# Side-chain chemistry of a nanobody against a GTP cyclohydrolase 1 type 2 homolog

A largely helical surface that mixes charged side chains with histidines, tyrosines and aliphatic groups poses a dual problem: a binder must bury nonpolar area without stranding polar groups away from water. Here that surface belonged to a GTP cyclohydrolase 1 type 2 homolog from Gammaproteobacteria, and the binder was a nanobody.

Target sequence: MVDLRALVAYLDTLLECGRIQDYAPNGLQVEGRARVGRLVTGVSASLALLEAAREAGADAVLVHHGYFWRGESPCVTGMRRARLALLLEAQMSLLAYHLPLDAHPKLGNNAALGRILGLPQDGRFAPGEGPEIVFWGELPEPLPLAELARRVATRLGRDPLVVAGGEHPVRRIAWCSGAAQGYLEAVAARGFDAYLSGEISEPTFHAARELGVHYLAAGHHATERYGVRTLGEHLAQHFGIEHRHVEIDNPV

Starting nanobody: EVQLVESGGGVVQPGGSLRLSCAASGFTIGDDITYWYRQAAGIERELIASIVTDDLTFYVDSVKGRFTISRDNSENTMYLQMNSLRAEDTGLYYCAALIWEPGPDFEPTTYWGQGTLVTVSS

Predicted starting complex, target first:
Amino acid sequence: MVDLRALVAYLDTLLECGRIQDYAPNGLQVEGRARVGRLVTGVSASLALLEAAREAGADAVLVHHGYFWRGESPCVTGMRRARLALLLEAQMSLLAYHLPLDAHPKLGNNAALGRILGLPQDGRFAPGEGPEIVFWGELPEPLPLAELARRVATRLGRDPLVVAGGEHPVRRIAWCSGAAQGYLEAVAARGFDAYLSGEISEPTFHAARELGVHYLAAGHHATERYGVRTLGEHLAQHFGIEHRHVEIDNPV
Amino acid sequence: EVQLVESGGGVVQPGGSLRLSCAASGFTIGDDITYWYRQAAGIERELIASIVTDDLTFYVDSVKGRFTISRDNSENTMYLQMNSLRAEDTGLYYCAALIWEPGPDFEPTTYWGQGTLVTVSS
């Protein structure tokens, strides 16, 4: 058992949340019971995840995608009402860590993604004004695009959507989980052979071909489920609490 | 195959010092989160220190200021420098690593060493 405030304070420090401006509150979003003995992790605080967490007897749920996004209506109706009611009735806390969890060099989504895909983590850069969330590395031997795509499909458990930027093999690769297709130009300006993210937009197809950079859309969910899971396992070791990761299947 | 081998335990008087080693094989120790645990007789194993990154370490209050966790990536080894030892520090000391290996099994797994005994007695 750990005090909820101590758990939150540790996570805020571990993920350096005070150094990152974000689009939603990082940390404790919905307060439940004061002591945490059982933690459930998942990618997004959907009703399905909350129901599974309640069934598992969770005291807290730790997610990458929580609530209270900038620009959302603050009114608690419909879907928001159903989610908040479940948390409050179960006295279950909701903890959310967004950009800090993407950026963390060891526990974050992009660190986990690099390890899962067998990519060397040689550096990071900030694609704009935000944190250094684009990770990159140089493969010891160049890989044909088709072989990289097969590795991605095998290790993430879904086929990526692939846009060839030419016929070159991949030696220098950059990656950023989630909906980071908008960073393709910044990646291309730095001379990478390929860029991997979760999602793809219609203009991304043309940009990849014109910029000569292979683009792989590996899935938003598939690229972001490992950060929270690793974090949960570390918290279980650190505080001696129980941890269970719950997958809610999501093809995006 | 992942293995962790502790060494450096022994008998020491109160106020003395010991340095424990944890030699790693089958993975790169600098890439993963690593921990030192201890187990006193009849008690559950307890975390005492961890390295999360090269710049980020944590200690439980009972050892803070007396113990120093470190690692040498060129030797693939983690260390625990224990100073100002007390009788209550007596126990079996384990190293552990949280490892996420590539492949179809993507569940993070904690690997444990077999332990090295530390006895603090006058």
């Amino acid at each position: 058992m750990v005090d909820l405030r101590a758990l939150v304070a540790y996570l805020d420090t571990l993920l350096e949340c005070g150094r990152i401006q974000d689009y939603a509150p990082n940390g404790l979003q919905v307060e439940g019971r004061a002591r945490v003995g059982r933690l459930v992790t998942g990618v997004s605080a959907s009703l399905a995840l909350l129901e599974a967490a309640r069934e598992a007897g969770a005291d807290a749920v730790l997610v990458h995608h929580g609530y209270f996004w900038r620009g959302e209506s603050p009114c608690v109706t419909g879907m928001r009402r159903a989610r908040l009611a479940l948390l409050l009735e179960a006295q279950m806390s909701l903890l959310a860590y967004h950009l800090p969890l993407d950026a963390h060099p060891k526990l974050g989504n992009n660190a986990a993604l690099g390890r899962i895909l067998g990519l060397p983590q040689d550096g990071r850069f900030a694609p704009g004004e935000g944190p250094e969330i684009v990770f990159w590395g140089e493969l010891p031997e160049p890989l044909p695009l088709a072989e990289l795509a097969r590795r991605v499909a095998t290790r993430l458990g879904r086929d990526p959507l692939v846009v060839a930027g030419g016929e070159h093999p991949v030696r220098r690769i950059a990656w950023c989980s989630g909906a980071a297709q908008g960073y393709l130009e910044a990646v291309a300006a730095r001379g990478f052979d390929a860029y991997l993210s979760g999602e793809i937009s219609e203009p991304t197809f043309h940009a990849a071909r014109e910029l000569g950079v292979h683009y792989l859309a590996a899935g938003h969910h598939a690229t972001e489920r490992y950060g929270v899971r690793t974090l949960g396992e570390h918290l279980a070791q650190h505080f001696g609490i129980e941890h269970r990761h719950v997958e809610i299947d999501n093809p995006v | 195959e992942v293995q962790l081998v502790e060494s450096g335990g022994g008998v020491v008087q109160p106020g003395g010092s010991l340095r424990l080693s944890c030699a790693a094989s089958g993975f790169t120790i600098g890439d993963d989160i690593t921990y030192w645990y201890r187990q006193a007789a009849g008690i559950e194993r307890e975390l005492i220190a961890s390295i999360v990154t090269d710049d980020l370490t944590f200690y439980v209050d009972s050892v803070k200021g007396r113990f120093t966790i470190s690692r040498d990536n060129s030797e693939n080894t983690m260390y625990l420098q224990m100073n100002s030892l007390r009788a209550e520090d007596t126990g079996l000391y384990y190293c552990a690593a949280l490892i996420w290996e590539p492949g179809p099994d993507f569940e993070p797994t904690t690997y444990w060493g077999q332990g090295t005994l530390v006895t603090v007695s006058s």

All structures and effects were computed rather than measured, each effect reflecting how a predicted interface was rated. Numbering is sequential along each chain and follows no antibody scheme. Each step was built on and compared with the template, the best design up to that point.

## Step 1. F106->Y

Predicted affinity decreased with F106->Y in CDR3, and the starting design remained the template. The phenylalanine had rested against target Y226, whereas the tyrosine lay against target I116 and R155, and binder W100 lost its contact with I116. The added hydroxyl may have favored a ring position that competed with the tryptophan.

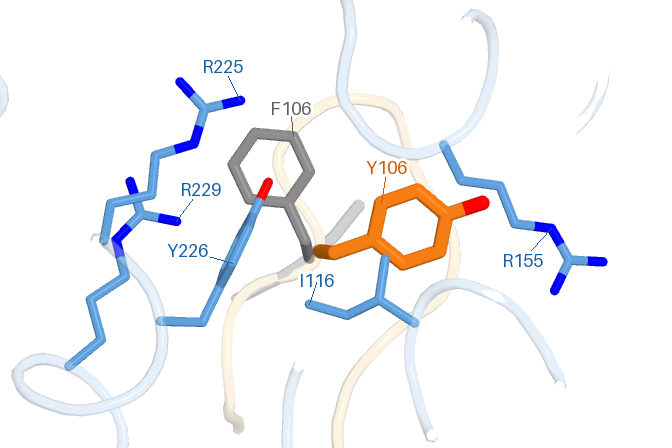
F106->Y, with the old side chain in gray, the new one in orange, and target I116, R155, R225, Y226 and R229 in blue. The close-ups each come from a single predicted structure, whose polar contacts are dashed; some don't hold up in repeat predictions, and the text doesn't count them.

## Step 2. Y35->H and P108->T

Y35->H in CDR1 with P108->T in CDR3 came out far behind in the prediction and was discarded. Binder Y35 had hydrogen-bonded to target H234 and lain against H234 and Q237, while binder P108 had met target R229 and E233. The variant could not be placed reliably, so its contacts offered no explanation.

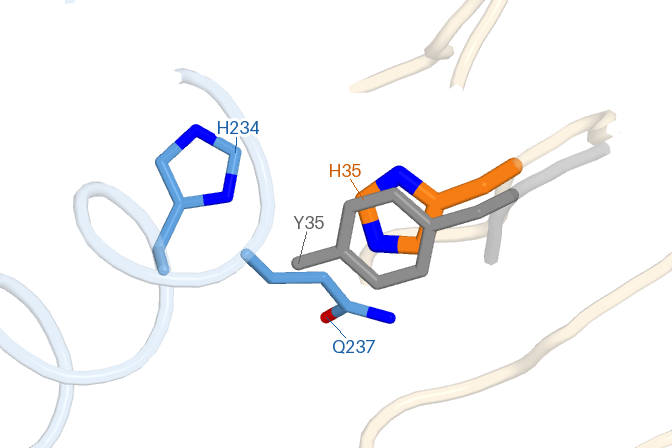
Y35->H beside target H234 and Q237.

## Step 3. L56->F

The modelled interface improved greatly with L56->F in CDR2, and this variant became the template. Leucine had only grazed target L14, but phenylalanine settled against target Y10, T13 and L14. Binder W100 also gained contact with target R115. The larger, flat ring probably covered a mostly nonpolar helical patch that leucine could scarcely reach.

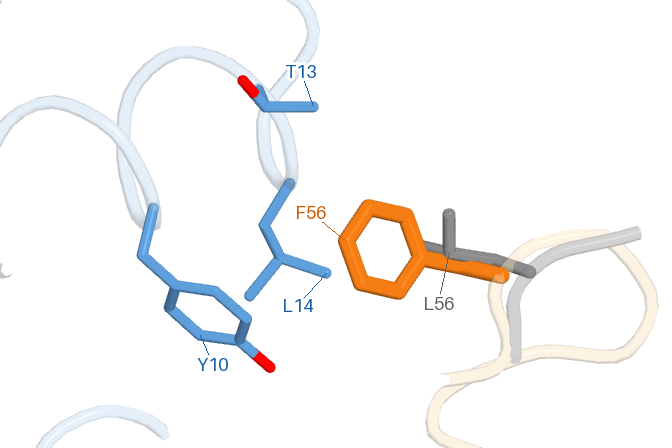
L56->F with target Y10, T13 and L14.

## Step 4. D31->K and F106->L

Combining D31->K in CDR1 with F106->L decreased predicted affinity, so neither was kept. Binder D31 had formed a backbone hydrogen bond with target R115, whereas lysine only brushed target K106 and R115. Leucine made a backbone hydrogen bond with target R229 but lacked the ring's packing against Y226 and R229. Charge repulsion, reduced burial or both could have contributed.

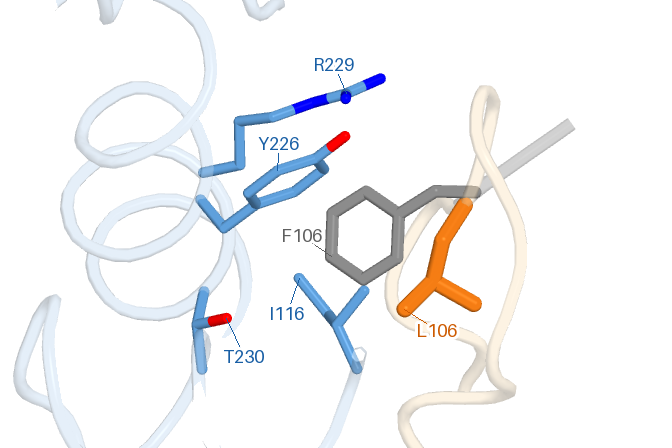
F106->L among target I116, Y226, R229 and T230.

## Step 5. F58->Y

F58->Y in CDR2 left predicted affinity essentially unchanged and was not adopted. Either ring lay against target H238, suggesting that the hydroxyl added little. A new contact between binder P102 and target I116 brought no evident advantage.

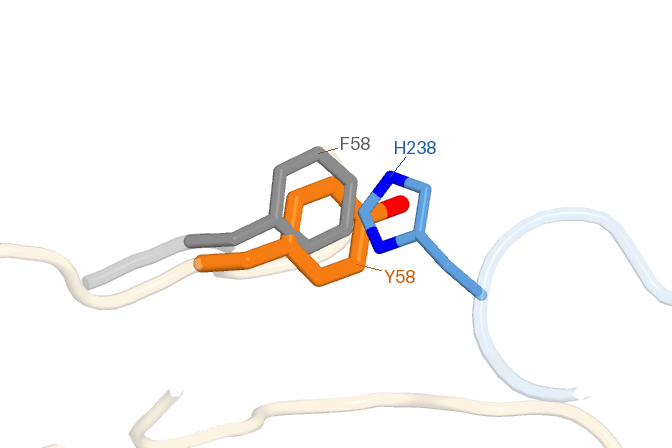
F58->Y next to target H238.

## Step 6. S50->W and P108->N

With S50->W in CDR2 and P108->N, the modelled interface deteriorated sharply, and the template stood. Serine had hardly reached target H238; tryptophan hydrogen-bonded to it and pressed against target Y10, H234 and H238. Asparagine retained proline's contacts with target R229 and E233.

Although other contacts formed, binder F56 lost target Y10 and binder V52 lost target L14, and the salt bridge from binder D32 to target R115 disappeared. The bulky indole may have crowded its neighbors, but its effect could not be separated from that of the asparagine.

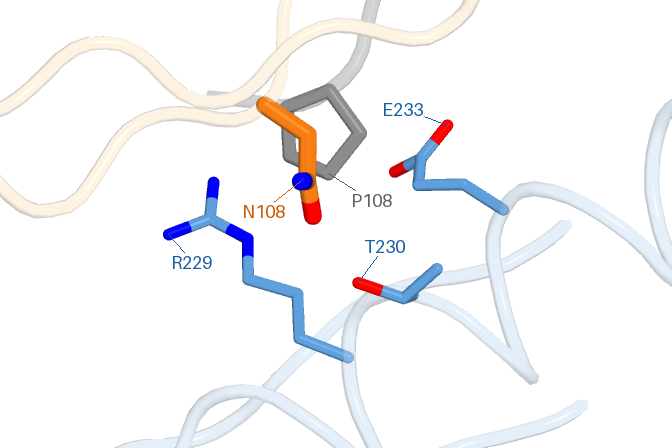
P108->N with target R229, T230 and E233.

## Step 7. F56->V

F56->V caused a large decrease in predicted affinity, so phenylalanine stayed. Valine made no lasting contact where the ring had covered target Y10, T13 and L14. Binder D32 and W100 lost their hold on target R115, and binder Y37 lost a hydrogen bond to the backbone of target Q237, although binder D54 gained a salt bridge with target K106. Together with step 3, this suggested that the position required reach and breadth as well as hydrophobicity.

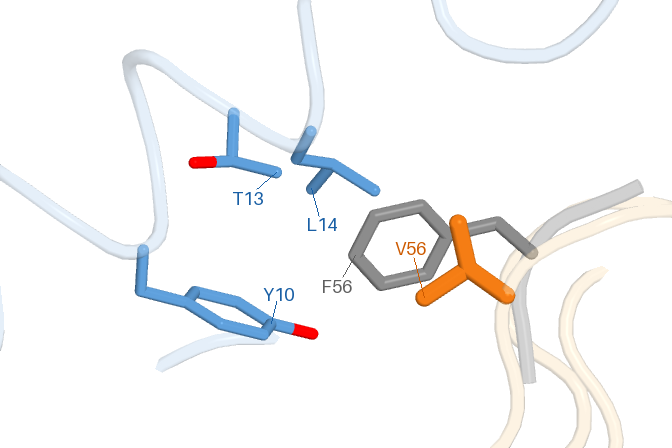
F56->V facing target Y10, T13 and L14.

## Step 8. T53->Q and L98->N

The variant carrying T53->Q in CDR2 and L98->N in CDR3 fell far behind in the prediction and was dropped. Binder T53 had sat against target K106, and binder L98 against target E233 and H234; both amides made only glancing contacts. Binder W100 exchanged target R115 and I116 for E233. Looser packing at either mutated position was a plausible cause.

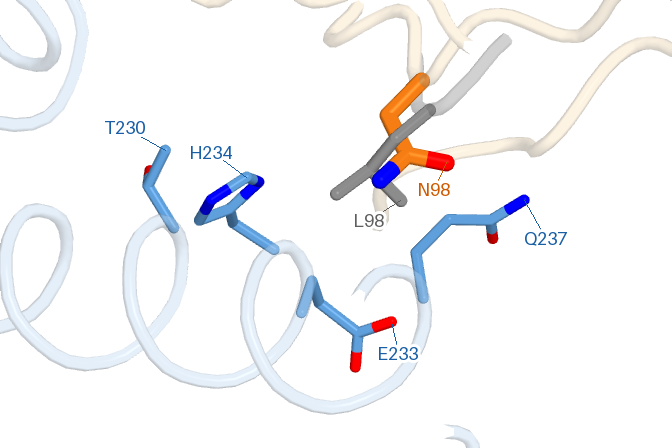
L98->N near target T230, E233, H234 and Q237.

## Step 9. F56->V and F106->Y

Predicted affinity decreased steeply when F56->V was paired with F106->Y, leaving the template as it was. Valine again failed to engage target Y10, T13 and L14. Tyrosine merely skimmed target R229, where phenylalanine had lain against both Y226 and R229. Since the valine alone had produced a large deficit, the tyrosine's share was uncertain.

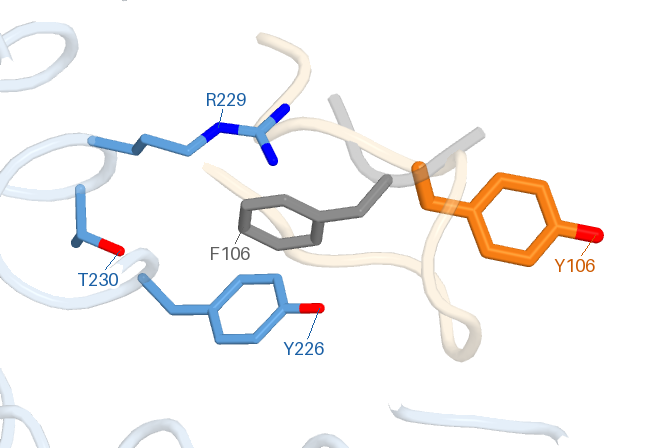
F106->Y beside target Y226, R229 and T230.

## Step 10. D32->N and P108->I

D32->N in CDR1 with P108->I came out ahead in the prediction, and both mutations entered the template. Asparagine gave up the salt bridge to target R115 and found no stable partner. Isoleucine kept proline's contacts with target R229 and E233 and added T230. Amid other gains and losses, binder D31, W100 and F106 picked up packing against target R115, R229 and R225, respectively. Fuller coverage of the helix may have outweighed the lost ion pair, though neither mutation was tested alone.

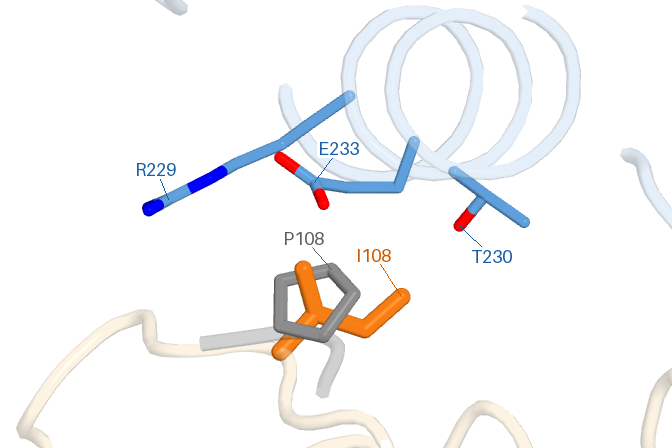
P108->I against target R229, T230 and E233.

## Step 11. F58->Y and E101->G

F58->Y with E101->G in CDR3 finished about level in the prediction and was not carried forward. The ring at binder position 58 again stayed on target H238. Glutamate had lacked a persistent target partner and glycine only grazed target I116, so little changed at the interface.

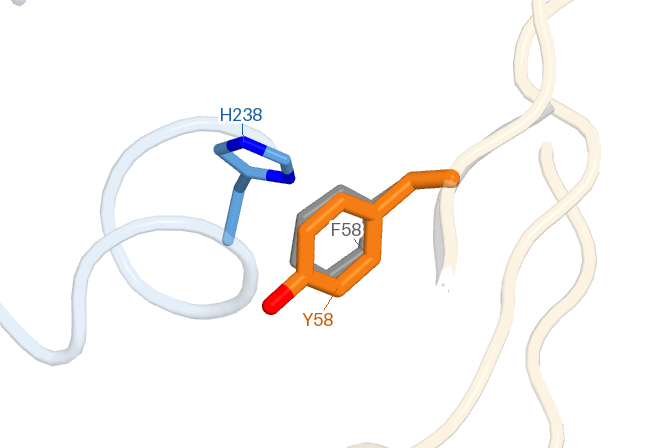
F58->Y alongside target H238.

## Step 12. F106->W

Predicted affinity held roughly steady with F106->W, and the template was retained. Phenylalanine had contacted target R225, Y226, R229, H245 and E247, with a backbone hydrogen bond to R229. Tryptophan instead met target I116 and hydrogen-bonded to the backbone of target R155, while binder D31, W100 and I108 lost some packing. The contacts did not readily explain why so much rearrangement cost so little.

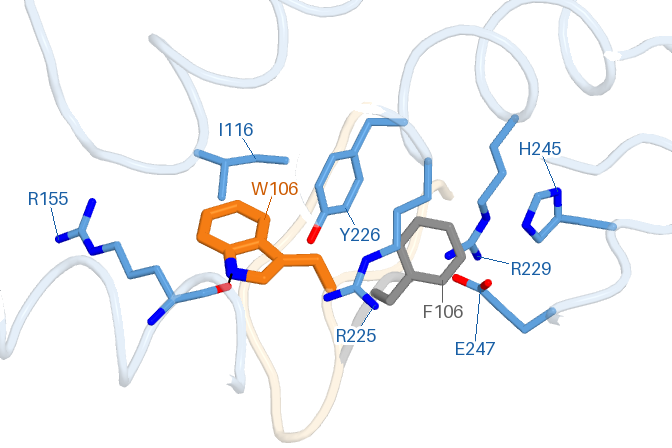
F106->W amid target I116, R155, R225, Y226, R229, H245 and E247.

## Step 13. F106->D and T110->S

The modelled interface deteriorated with the CDR3 mutations F106->D and T110->S, which were set aside. Serine preserved threonine's hydrogen bond to target Q237. Aspartate formed salt bridges with target R225 and R229 and a hydrogen bond to Y226, but lacked the ring's contacts with target H245 and E247. Binder D31, W100 and I108 again lost packing. The new ion pairs may not have repaid the cost of stripping water from a carboxylate, although the serine could also have contributed.

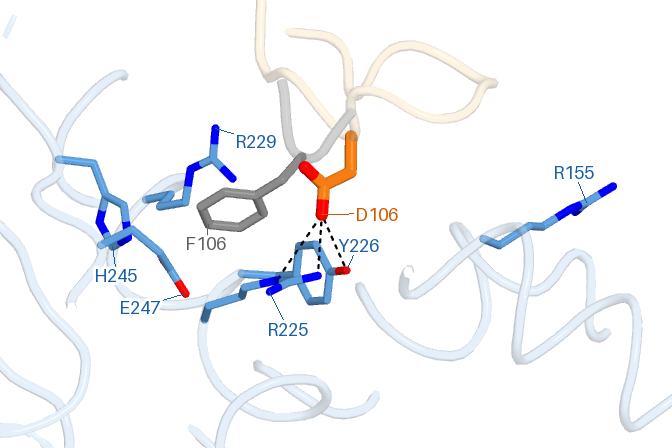
F106->D with target R155, R225, Y226, R229, H245 and E247.

## Step 14. P102->T and F106->Y

P102->T with F106->Y, both in CDR3, made no appreciable difference to predicted affinity, and the template stayed. Threonine reached target R115, where proline had made no lasting contact. Tyrosine hydrogen-bonded to target R115 and T230 and lay against I116 and Y226, leaving target R225, H245 and E247. The nanobody also shifted on the target, and binder D31 lost its salt bridge to target K106. Gains and losses appeared to balance in this alternative arrangement.

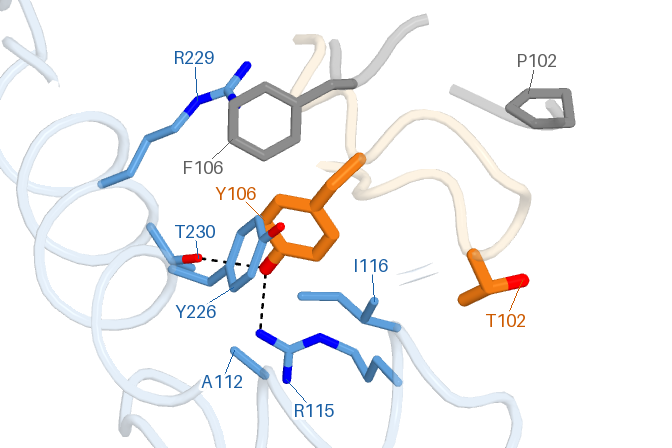
F106->Y and P102->T, with the old binder superimposed on the new pose, near target A112, R115, I116, Y226, R229 and T230.

## Step 15. Y35->N and F58->T

A marked decrease in predicted affinity followed Y35->N with F58->T, and both were rejected. Asparagine hydrogen-bonded to target Q237 but lacked tyrosine's packing and its bond to target H234. Threonine still touched target H238. Binder L98 also lost target H234, and binder T53 lost target K106. As in step 2, removing binder Y35 accompanied a large deficit, but neither step isolated its role.

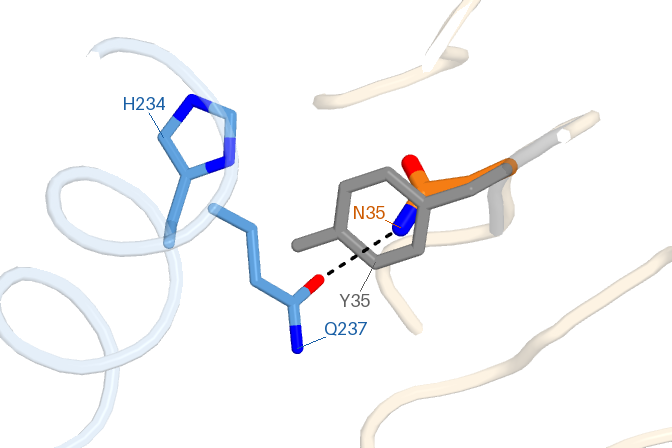
Y35->N next to target H234 and Q237.

## Step 16. T53->E

T53->E came out behind in the prediction and was not kept. Threonine had contacted target K106 and L107, whereas glutamate retained only K106 and formed no salt bridge with it. A compact, branched side chain probably suited this loop better than a long, charged one.

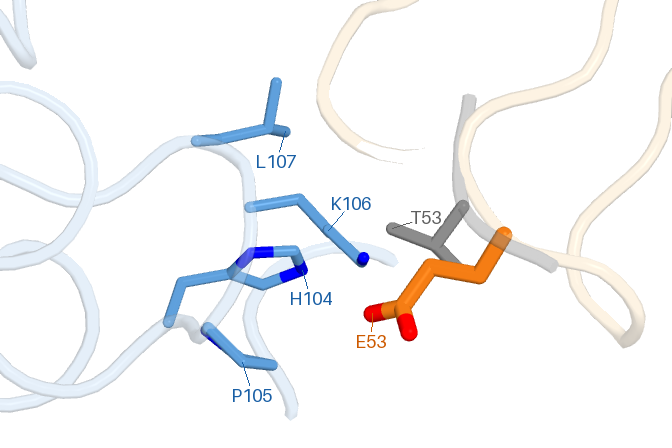
T53->E beside target H104, P105, K106 and L107.

## The final design and what the predictions favor

The best design was the template from step 10. It carried D32->N, L56->F and P108->I, had a confidently modelled interface, and came out far ahead of the start in the prediction.

Final nanobody: EVQLVESGGGVVQPGGSLRLSCAASGFTIGDNITYWYRQAAGIERELIASIVTDDFTFYVDSVKGRFTISRDNSENTMYLQMNSLRAEDTGLYYCAALIWEPGPDFEITTYWGQGTLVTVSS

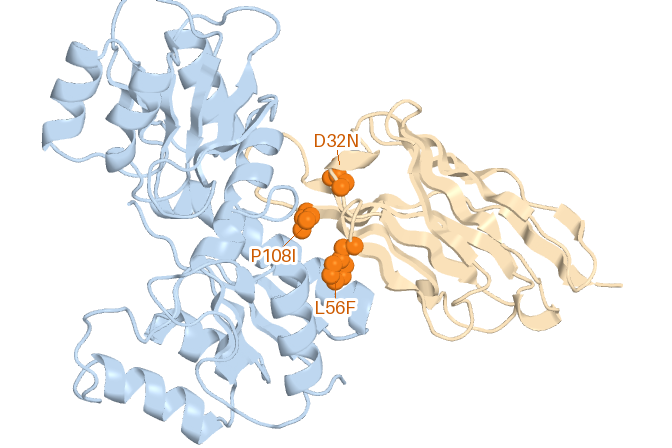
The final complex, with the target in pale blue, the binder in pale orange and the side chains that differ from the start as orange spheres.

The predictions most clearly favored phenylalanine at binder position 56, covering target Y10, T13 and L14. Paired mutations suggested keeping binder Y35 and L98 against target H234, and placing isoleucine at binder 108 along target R229, T230 and E233. Compact threonine suited binder 53, and either phenylalanine or tyrosine served at 58. Binder 106 did best as an aromatic residue, with tryptophan matching phenylalanine and tyrosine depending on context.

In the final model, binder W100 lay against target I116, Y226 and R229, binder D31 and E107 formed salt bridges with target K106 and R229, respectively, and binder Y37 and T110 hydrogen-bonded to target Q237. None of these was tested alone.

The predictions disfavored smaller aliphatic residues at binder 56 and glutamate at 53. Less certainly, they argued against bulk at 50, positive charge at 31, and small polar replacements at 35, 98, 106 and 108. Overall, they favored close packing more consistently than added salt bridges or hydrogen bonds.